Biochemist: The target is a DUF3144 domain-containing protein from Actinomycetota, possibly just one domain of it, and the binder is a nanobody.

Target: MPDGFLAKTQAEVALDLVTNYLQFAGEAESTRYRDAGAYLDLYAKAYRLILEIADMDKEKPQTGFKP

Starting nanobody: QVQLVESGGGLVQAGGSLRLSCAVSGRTSSIVAMGWFRQAPGKEREFVATIITFADYPLYADSVKGRFTISRDTAKNMVFLQMNSLKIEDTALYYCAVSTDLRIRKYDDPERYAYWGQGTQVTVSS

Here is the predicted structure of the unmutated complex.
Amino acid sequence: MPDGFLAKTQAEVALDLVTNYLQFAGEAESTRYRDAGAYLDLYAKAYRLILEIADMDKEKPQTGFKP
Amino acid sequence: QVQLVESGGGLVQAGGSLRLSCAVSGRTSSIVAMGWFRQAPGKEREFVATIITFADYPLYADSVKGRFTISRDTAKNMVFLQMNSLKIEDTALYYCAVSTDLRIRKYDDPERYAYWGQGTQVTVSS
Repeated sequence: MPDGFLAKTQAEVALDLVTNYLQFAGEAESTRYRDAGAYLDLYAKAYRLILEIADMDKEKPQTGFKP
Repeated sequence: QVQLVESGGGLVQAGGSLRLSCAVSGRTSSIVAMGWFRQAPGKEREFVATIITFADYPLYADSVKGRFTISRDTAKNMVFLQMNSLKIEDTALYYCAVSTDLRIRKYDDPERYAYWGQGTQVTVSS
């Protein structure tokens, strides 16, 4: 591997999600997101989704048990 | 994992309106699309509408565009289908479905959808 090559971070996965969405949705939708505020809002929503997925993987032990 | 419960189906006259609801529960944080499909007797399941969650971007089948509106309540994990100007050919069993496919593509294809409800019947009479 080249130096500095890493597995994708959550931020990079969120960027991929946005990129894939805009490619899927086509040029009219993509033009809407040339506005920086709109783009950053979309990215934040994608990032929140990725973080929620990661948080689910760290679910707590079952409530009510005792050692 | 994810449970979907549809409601709001029933009998309605042509030209009438009906609103379907779908309550989504369980492990909902990975859902990227929430949508509606329908199946008439003897026909294949047909895409109706979907909404891409993080963008709130709706997609509609050409046959329902302008008559149906998909929306959702993010706080309650609900998705709705407002059906106006109903036609006899809209008669079908309507399914709520959700997709967890992070590669955003082909959301009119039922194979993209991992979880399905039991369906709610919509019957449009003349």

What is the site like?

Structural biologist: It is a helical surface mixing hydrophobic, aromatic and charged side chains. Every structure and binding effect here is a computed estimate, untested by experiment. Numbering runs sequentially along each chain, not by an antibody scheme.

Biochemist: Each variant is built on, and compared with, the best design so far, the incumbent. What does F54H in the nanobody's CDR2 do?

Structural biologist: Predicted binding is weaker, so the starting design stays. Histidine is smaller and more polar than phenylalanine, but neither design can be placed reliably on the target, so contacts cannot explain the difference.

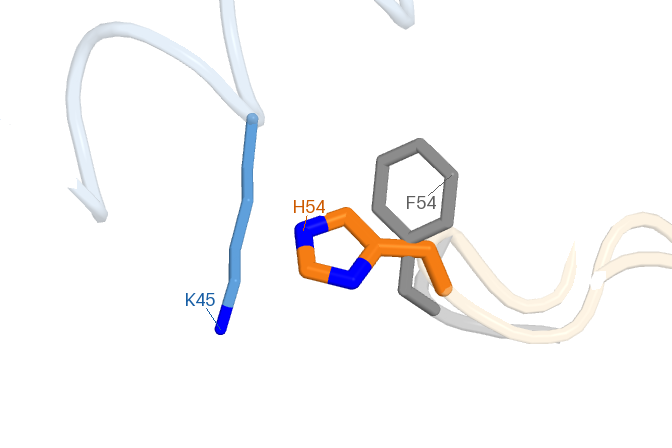
F54H near target K45, with the old binder laid onto the new pose, the old side chain gray, the new one orange and the target blue. Only one of the repeated predictions is pictured each time, with dashes for its possible hydrogen bonds; the text follows the consensus of the predictions, so the two can differ.

Biochemist: And L102F, in CDR3?

Structural biologist: The calculation favors it, making it the incumbent. The nanobody now has a well-defined placement, with F102 against target V13, I50 and I53. The larger ring may fill that hydrophobic patch better in this background.

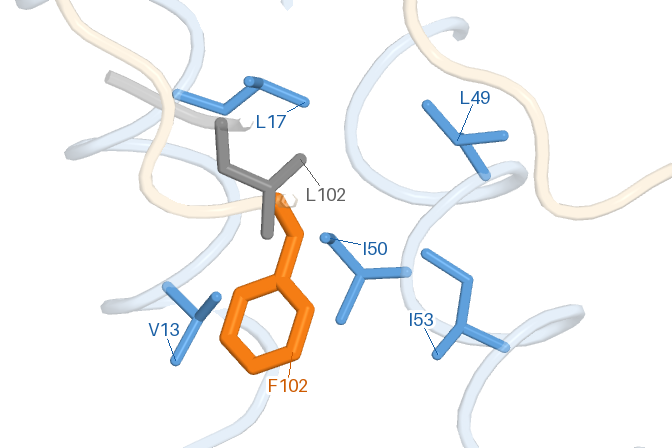
L102F among target V13, L17, L49, I50 and I53.

Biochemist: What about A55I in CDR2?

Structural biologist: Predicted affinity is far lower, and the swap is dropped. Alanine rests against target Y21, whereas with isoleucine the binding mode becomes uncertain. There is probably too little room for a branched side chain.

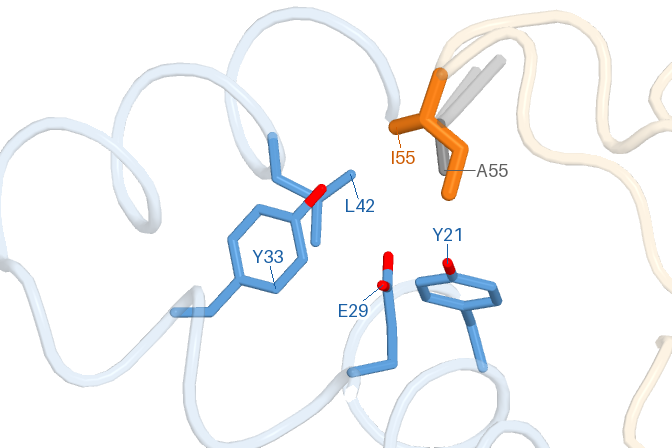
A55I laid onto the earlier design's pose, near target Y21, E29, Y33 and L42.

Biochemist: Suppose Y57N in CDR2 comes with R105S and D108N in CDR3?

Structural biologist: Predicted binding is about the same, so none is kept. N57 trades tyrosine's packing against target Y21 for a hydrogen bond and still meets E29. Meanwhile, the contacts of binder 105 with target N20 and binder 108 with F24 become marginal. Gains and losses may cancel.

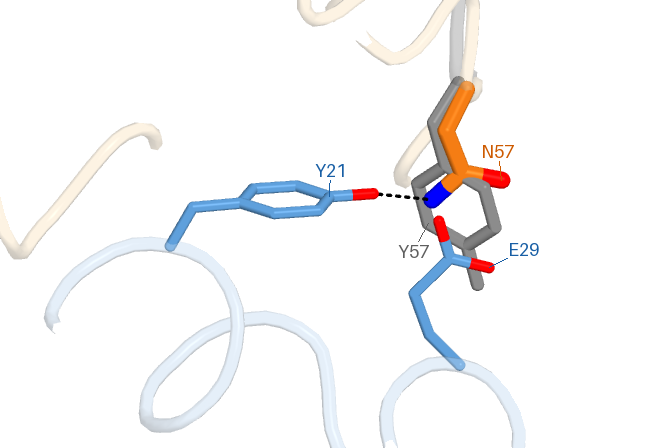
Y57N beside target Y21 and E29.

Biochemist: How does K106N in CDR3 fare?

Structural biologist: It is computed to be unfavorable, so lysine stays. K106 lies against target F24, perhaps using its long hydrocarbon stem. Asparagine is short and polar, and the variant has no dependable placement.

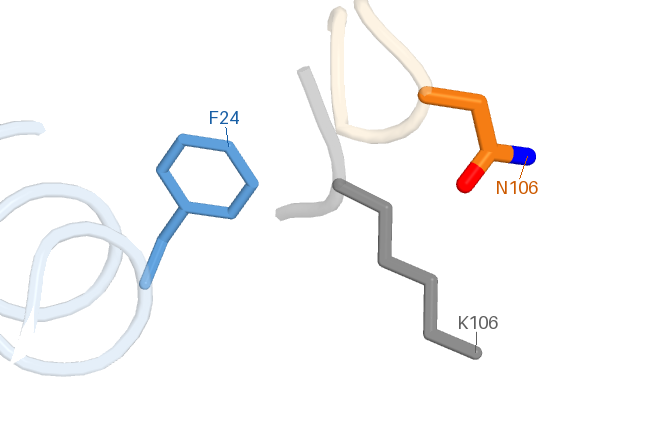
K106N beside target F24.

Biochemist: What of F102L, K106S and D108R together in CDR3?

Structural biologist: The predicted effect is negative, and the incumbent holds. Its F102 meets target V13, I50 and I53, while its K106 and D108 meet F24. Altering both patches leaves the docking unresolved, and no single swap can be blamed.

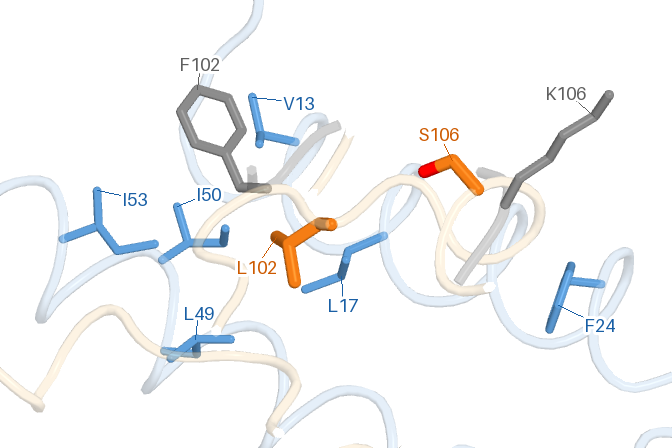
F102L and K106S laid onto the earlier design's pose, near target V13, F24, I50 and I53.

Biochemist: Over in CDR1, what does S29H do?

Structural biologist: Predicted affinity is essentially unchanged, and serine remains. Either residue sits against target E52, so the added ring seems to offer nothing new.

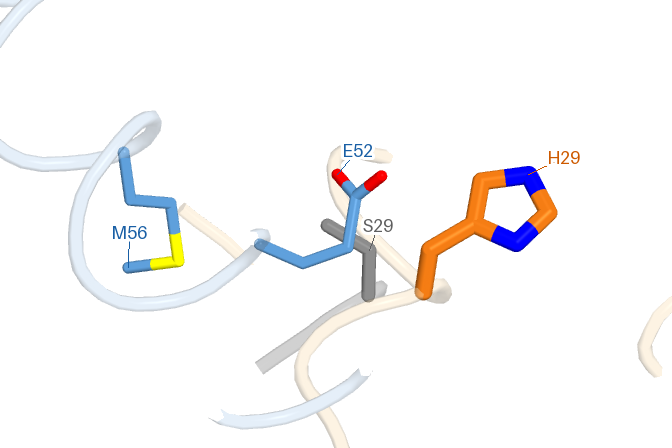
S29H near target E52 and M56.

Biochemist: And I31L, in the same loop?

Structural biologist: Predicted binding is stronger, and leucine is carried forward. Both isomers merely graze target L49, so the local contact doesn't explain it. Elsewhere, binder I52 gains contact with target F24, while binder Y107 leaves Y21 and binder D108 leaves F24. That suggests the interface settles differently.

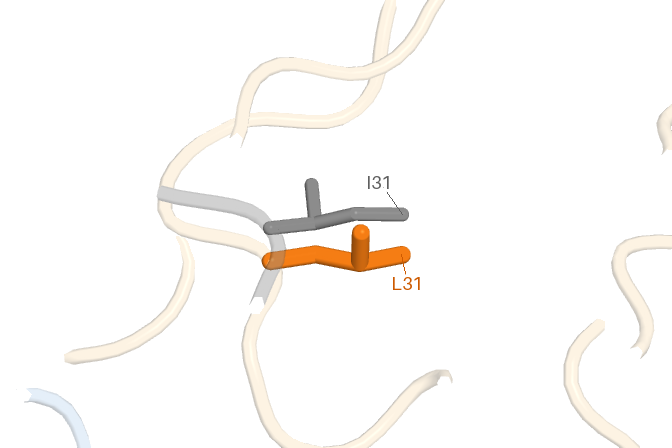
I31L, with no target residue close enough to be drawn.

Biochemist: What happens with R27I, S29T and S30N, all in CDR1?

Structural biologist: The calculation strongly disfavors them, and they are discarded. In the incumbent, R27 forms salt bridges with target E52, D55 and E59, hydrogen-bonds to the E52 backbone and leans on M56. Binder S29 hydrogen-bonds to E52, and S30 nestles against E52 and I53. The variant has no clear binding mode. Losing a positive charge beside that acidic stretch is a plausible cause, though the swaps aren't separated.

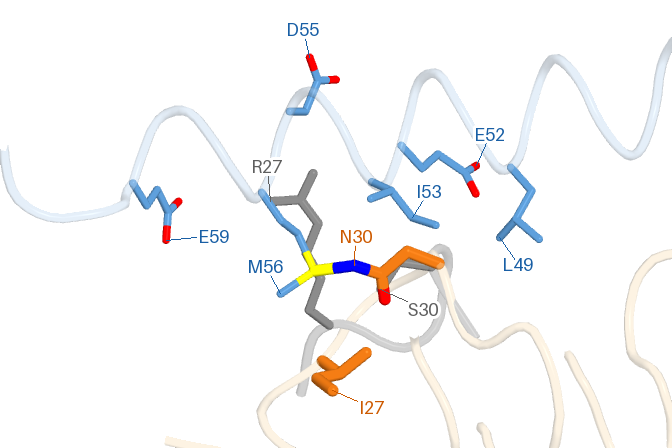
S30N and R27I near target E52, I53, D55, M56 and E59.

Biochemist: What about R27K alone?

Structural biologist: The predicted effect is roughly neutral, so arginine stays. Lysine keeps the contact with target M56 and the E59 salt bridge, but not the links to E52 and D55. Apparently a long, positive side chain suffices without arginine's whole network.

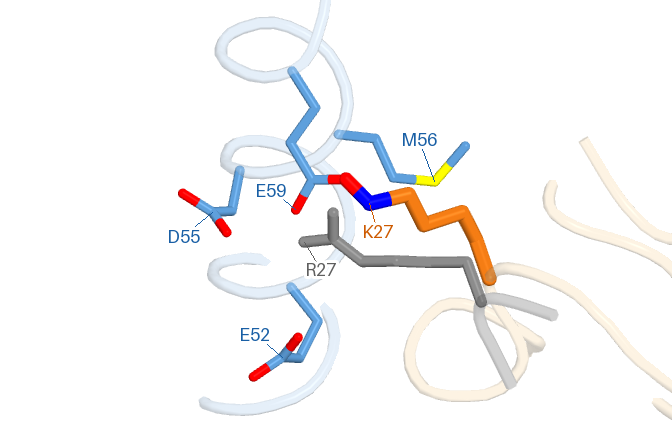
R27K facing target E52, D55, M56 and E59.

Biochemist: How does A55I behave on the present incumbent?

Structural biologist: Predicted binding is again much weaker, and alanine is retained. Its contact with target Y21 gives way to an uncertain placement. The same result in both backgrounds supports the idea of a tight space.

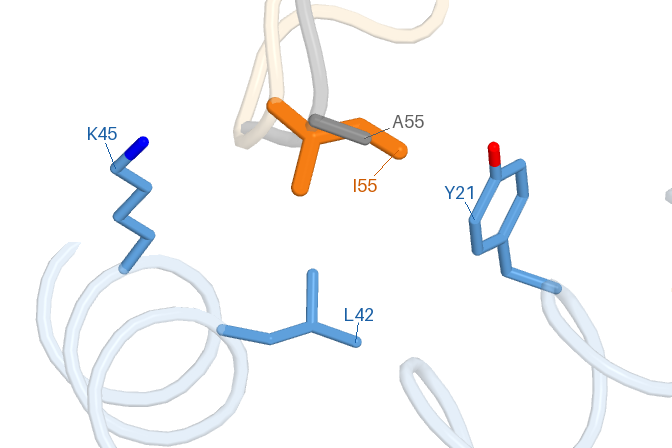
A55I near target Y21, L42 and K45.

Biochemist: And S29R in CDR1?

Structural biologist: This swap is computed to be favorable and joins the incumbent. Serine's hydrogen bond to target E52 becomes a salt bridge, although binder R27 loses its hydrogen bond to the E52 backbone. Since the mostly neutral histidine makes no difference here, charge or reach probably matters more than bulk.

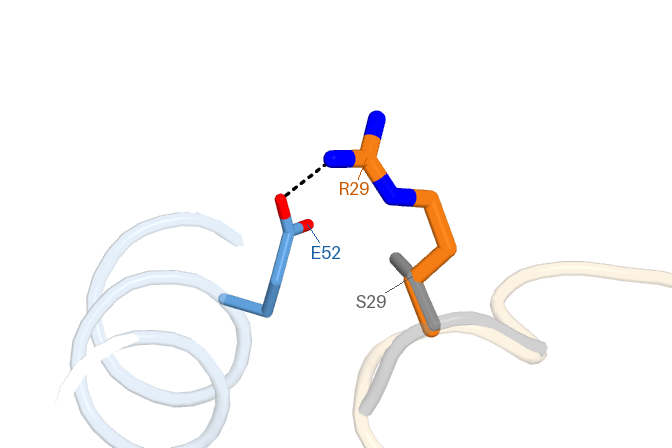
S29R beside target E52.

Biochemist: What does V32G do, further along CDR1?

Structural biologist: It has a large negative predicted effect and is rejected. Valine presses against target L49, while the glycine variant cannot be positioned with confidence. Removing the side chain may both sacrifice hydrophobic contact and loosen the loop.

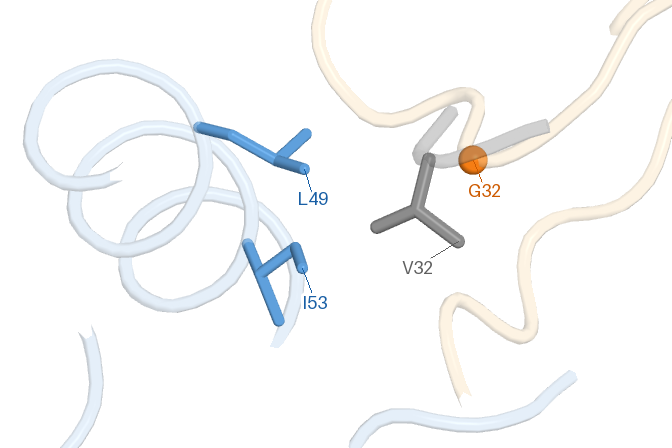
V32G near target L49 and I53.

Biochemist: Back in CDR2, what about F54Y?

Structural biologist: Predicted affinity is much lower, so phenylalanine stays. F54 is surrounded by target L17, Y21, L42, K45, A46 and L49, and with tyrosine no convincing complex emerges. This largely nonpolar pocket probably lacks room or a partner for the hydroxyl. A dislike of polarity would also fit the earlier histidine result.

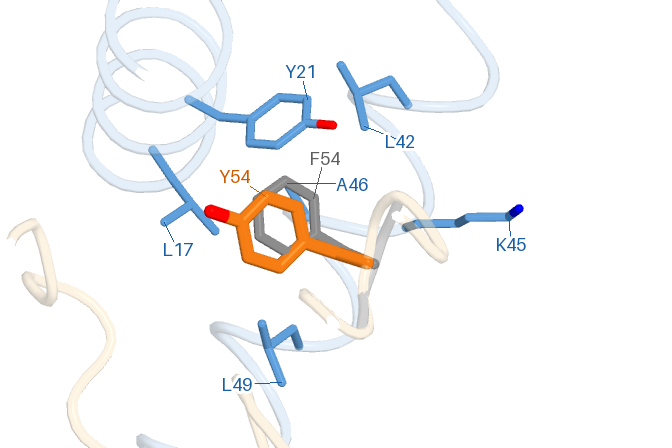
F54Y among target L17, Y21, L42, K45, A46 and L49.

Biochemist: How about Y57L in CDR2 with F102H in CDR3?

Structural biologist: The pair is favored by the calculation, and both are kept. L57 preserves tyrosine's contacts with target Y21 and E29. H102 still meets target V13 and I50 but no longer I53, and binder S30 gains a hydrogen bond to the E52 backbone. That bond may help, but neither swap can be credited alone.

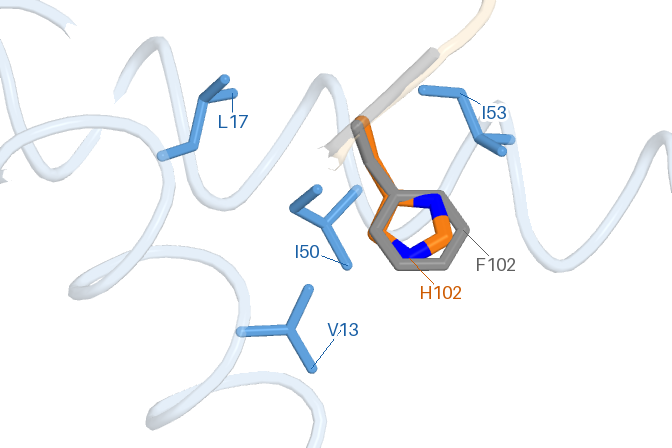
F102H near target V13, L17, I50 and I53.

Biochemist: What comes of L31M and A33F in CDR1, plus H102L?

Structural biologist: Predicted affinity is higher, giving a new incumbent. Where L31 only brushes target L49, M31 lies against M56. L102 keeps target I50 and exchanges V13 for L17, while position 33 makes no consistent contact before or after. Binder R27, S30 and I104 gain packing against target E59, M56 and L17, respectively, as some other contacts lapse, including binder T100 with M56.

Leucine is the starting residue at 102, earlier outdone by phenylalanine. Either its value depends on its surroundings, or the accompanying swaps outweigh a cost.

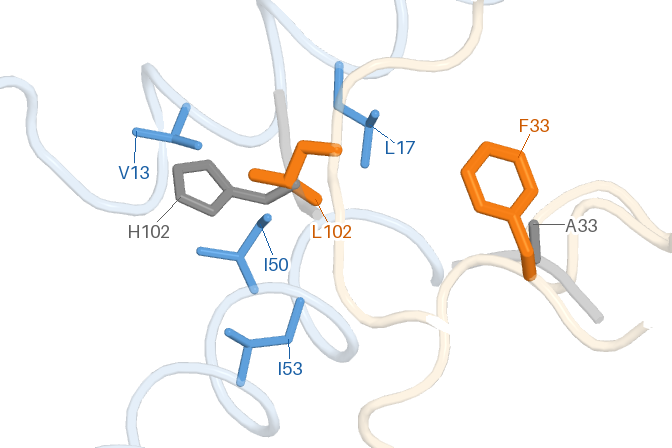
H102L and A33F, with target V13, L17, I50 and I53.

Biochemist: And S30L in CDR1 with L57M in CDR2?

Structural biologist: Together they are computed to be unfavorable, and neither is adopted. M57 touches target Y21 as leucine does. L30 keeps target E52 and M56 but loses serine's backbone hydrogen bond and its I53 contact, and binder R27 stops packing against D55. That points toward position 30 without isolating it.

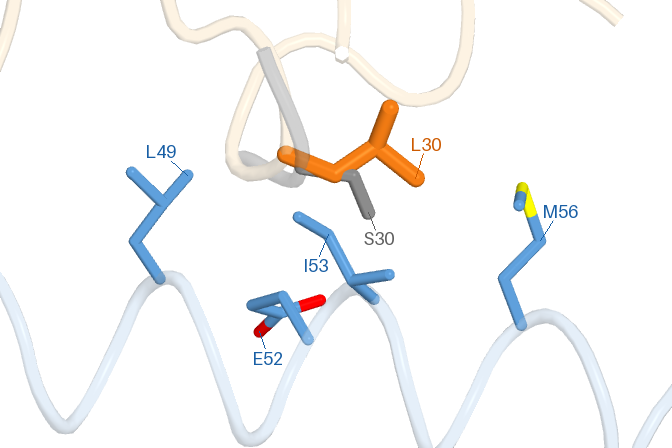
S30L near target L49, E52, I53 and M56.

Biochemist: What does Y107T in CDR3 do?

Structural biologist: Predicted binding is far weaker, so tyrosine remains. Both residues contact target F24, and the losses appear in CDR1 instead: R27 gives up its packing and salt bridge with target D55, and S30 its hydrogen bond to the E52 backbone. The large ring may help hold the whole nanobody at a suitable angle.

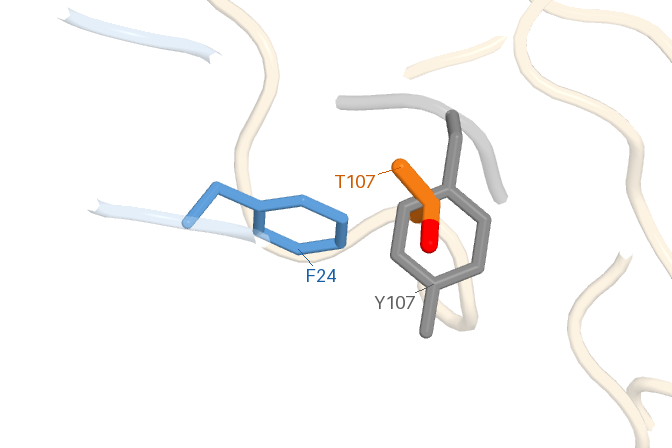
Y107T beside target F24.

Biochemist: Which design is best overall?

Structural biologist: The one carrying S29R, I31M, A33F and Y57L relative to the start, with position 102 back at leucine. Its predicted binding is far stronger than the starting design's, and its interface is modeled with confidence.

Final nanobody: QVQLVESGGGLVQAGGSLRLSCAVSGRTRSMVFMGWFRQAPGKEREFVATIITFADLPLYADSVKGRFTISRDTAKNMVFLQMNSLKIEDTALYYCAVSTDLRIRKYDDPERYAYWGQGTQVTVSS

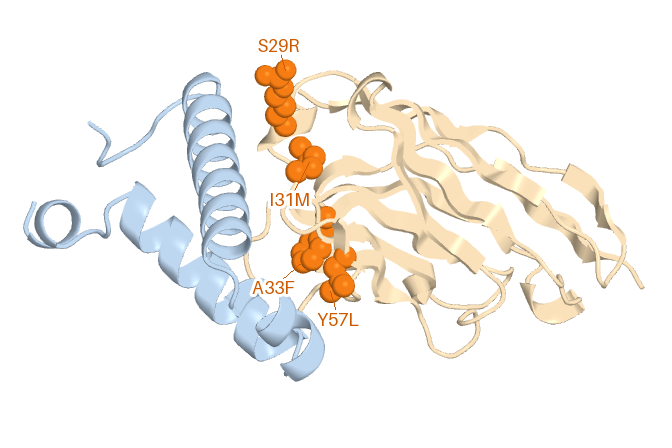
The whole final complex, with the target pale blue, the binder pale orange and side chains that differ from the start as orange spheres.

Biochemist: So what does this target want from a binder?

Structural biologist: The predictions favor a hydrophobic core with a positively charged edge. In the core, binder F54 fills the pocket between target L17, Y21, L42 and L49, supported by a small A55 against Y21 and by V32 against L49. Binder Y107 sits at target F24, where threonine is a poor substitute. Positions 57 and 102 look more adaptable, with leucine serving at each in the final design.

At the edge, the calculation favors long, positive side chains at binder 27 and 29, facing target E52, D55 and E59, although R29 ends up near the like-charged target R48 and without its salt bridge. A small hydrogen-bond donor at binder 30 appears to suit the E52 backbone.

The predictions argue against polar rings at 54, branched bulk at 55, glycine at 32, and short polar replacements at 106 or 107. They also suggest judging each swap across the whole interface, since a change in one loop can shift the contacts of another.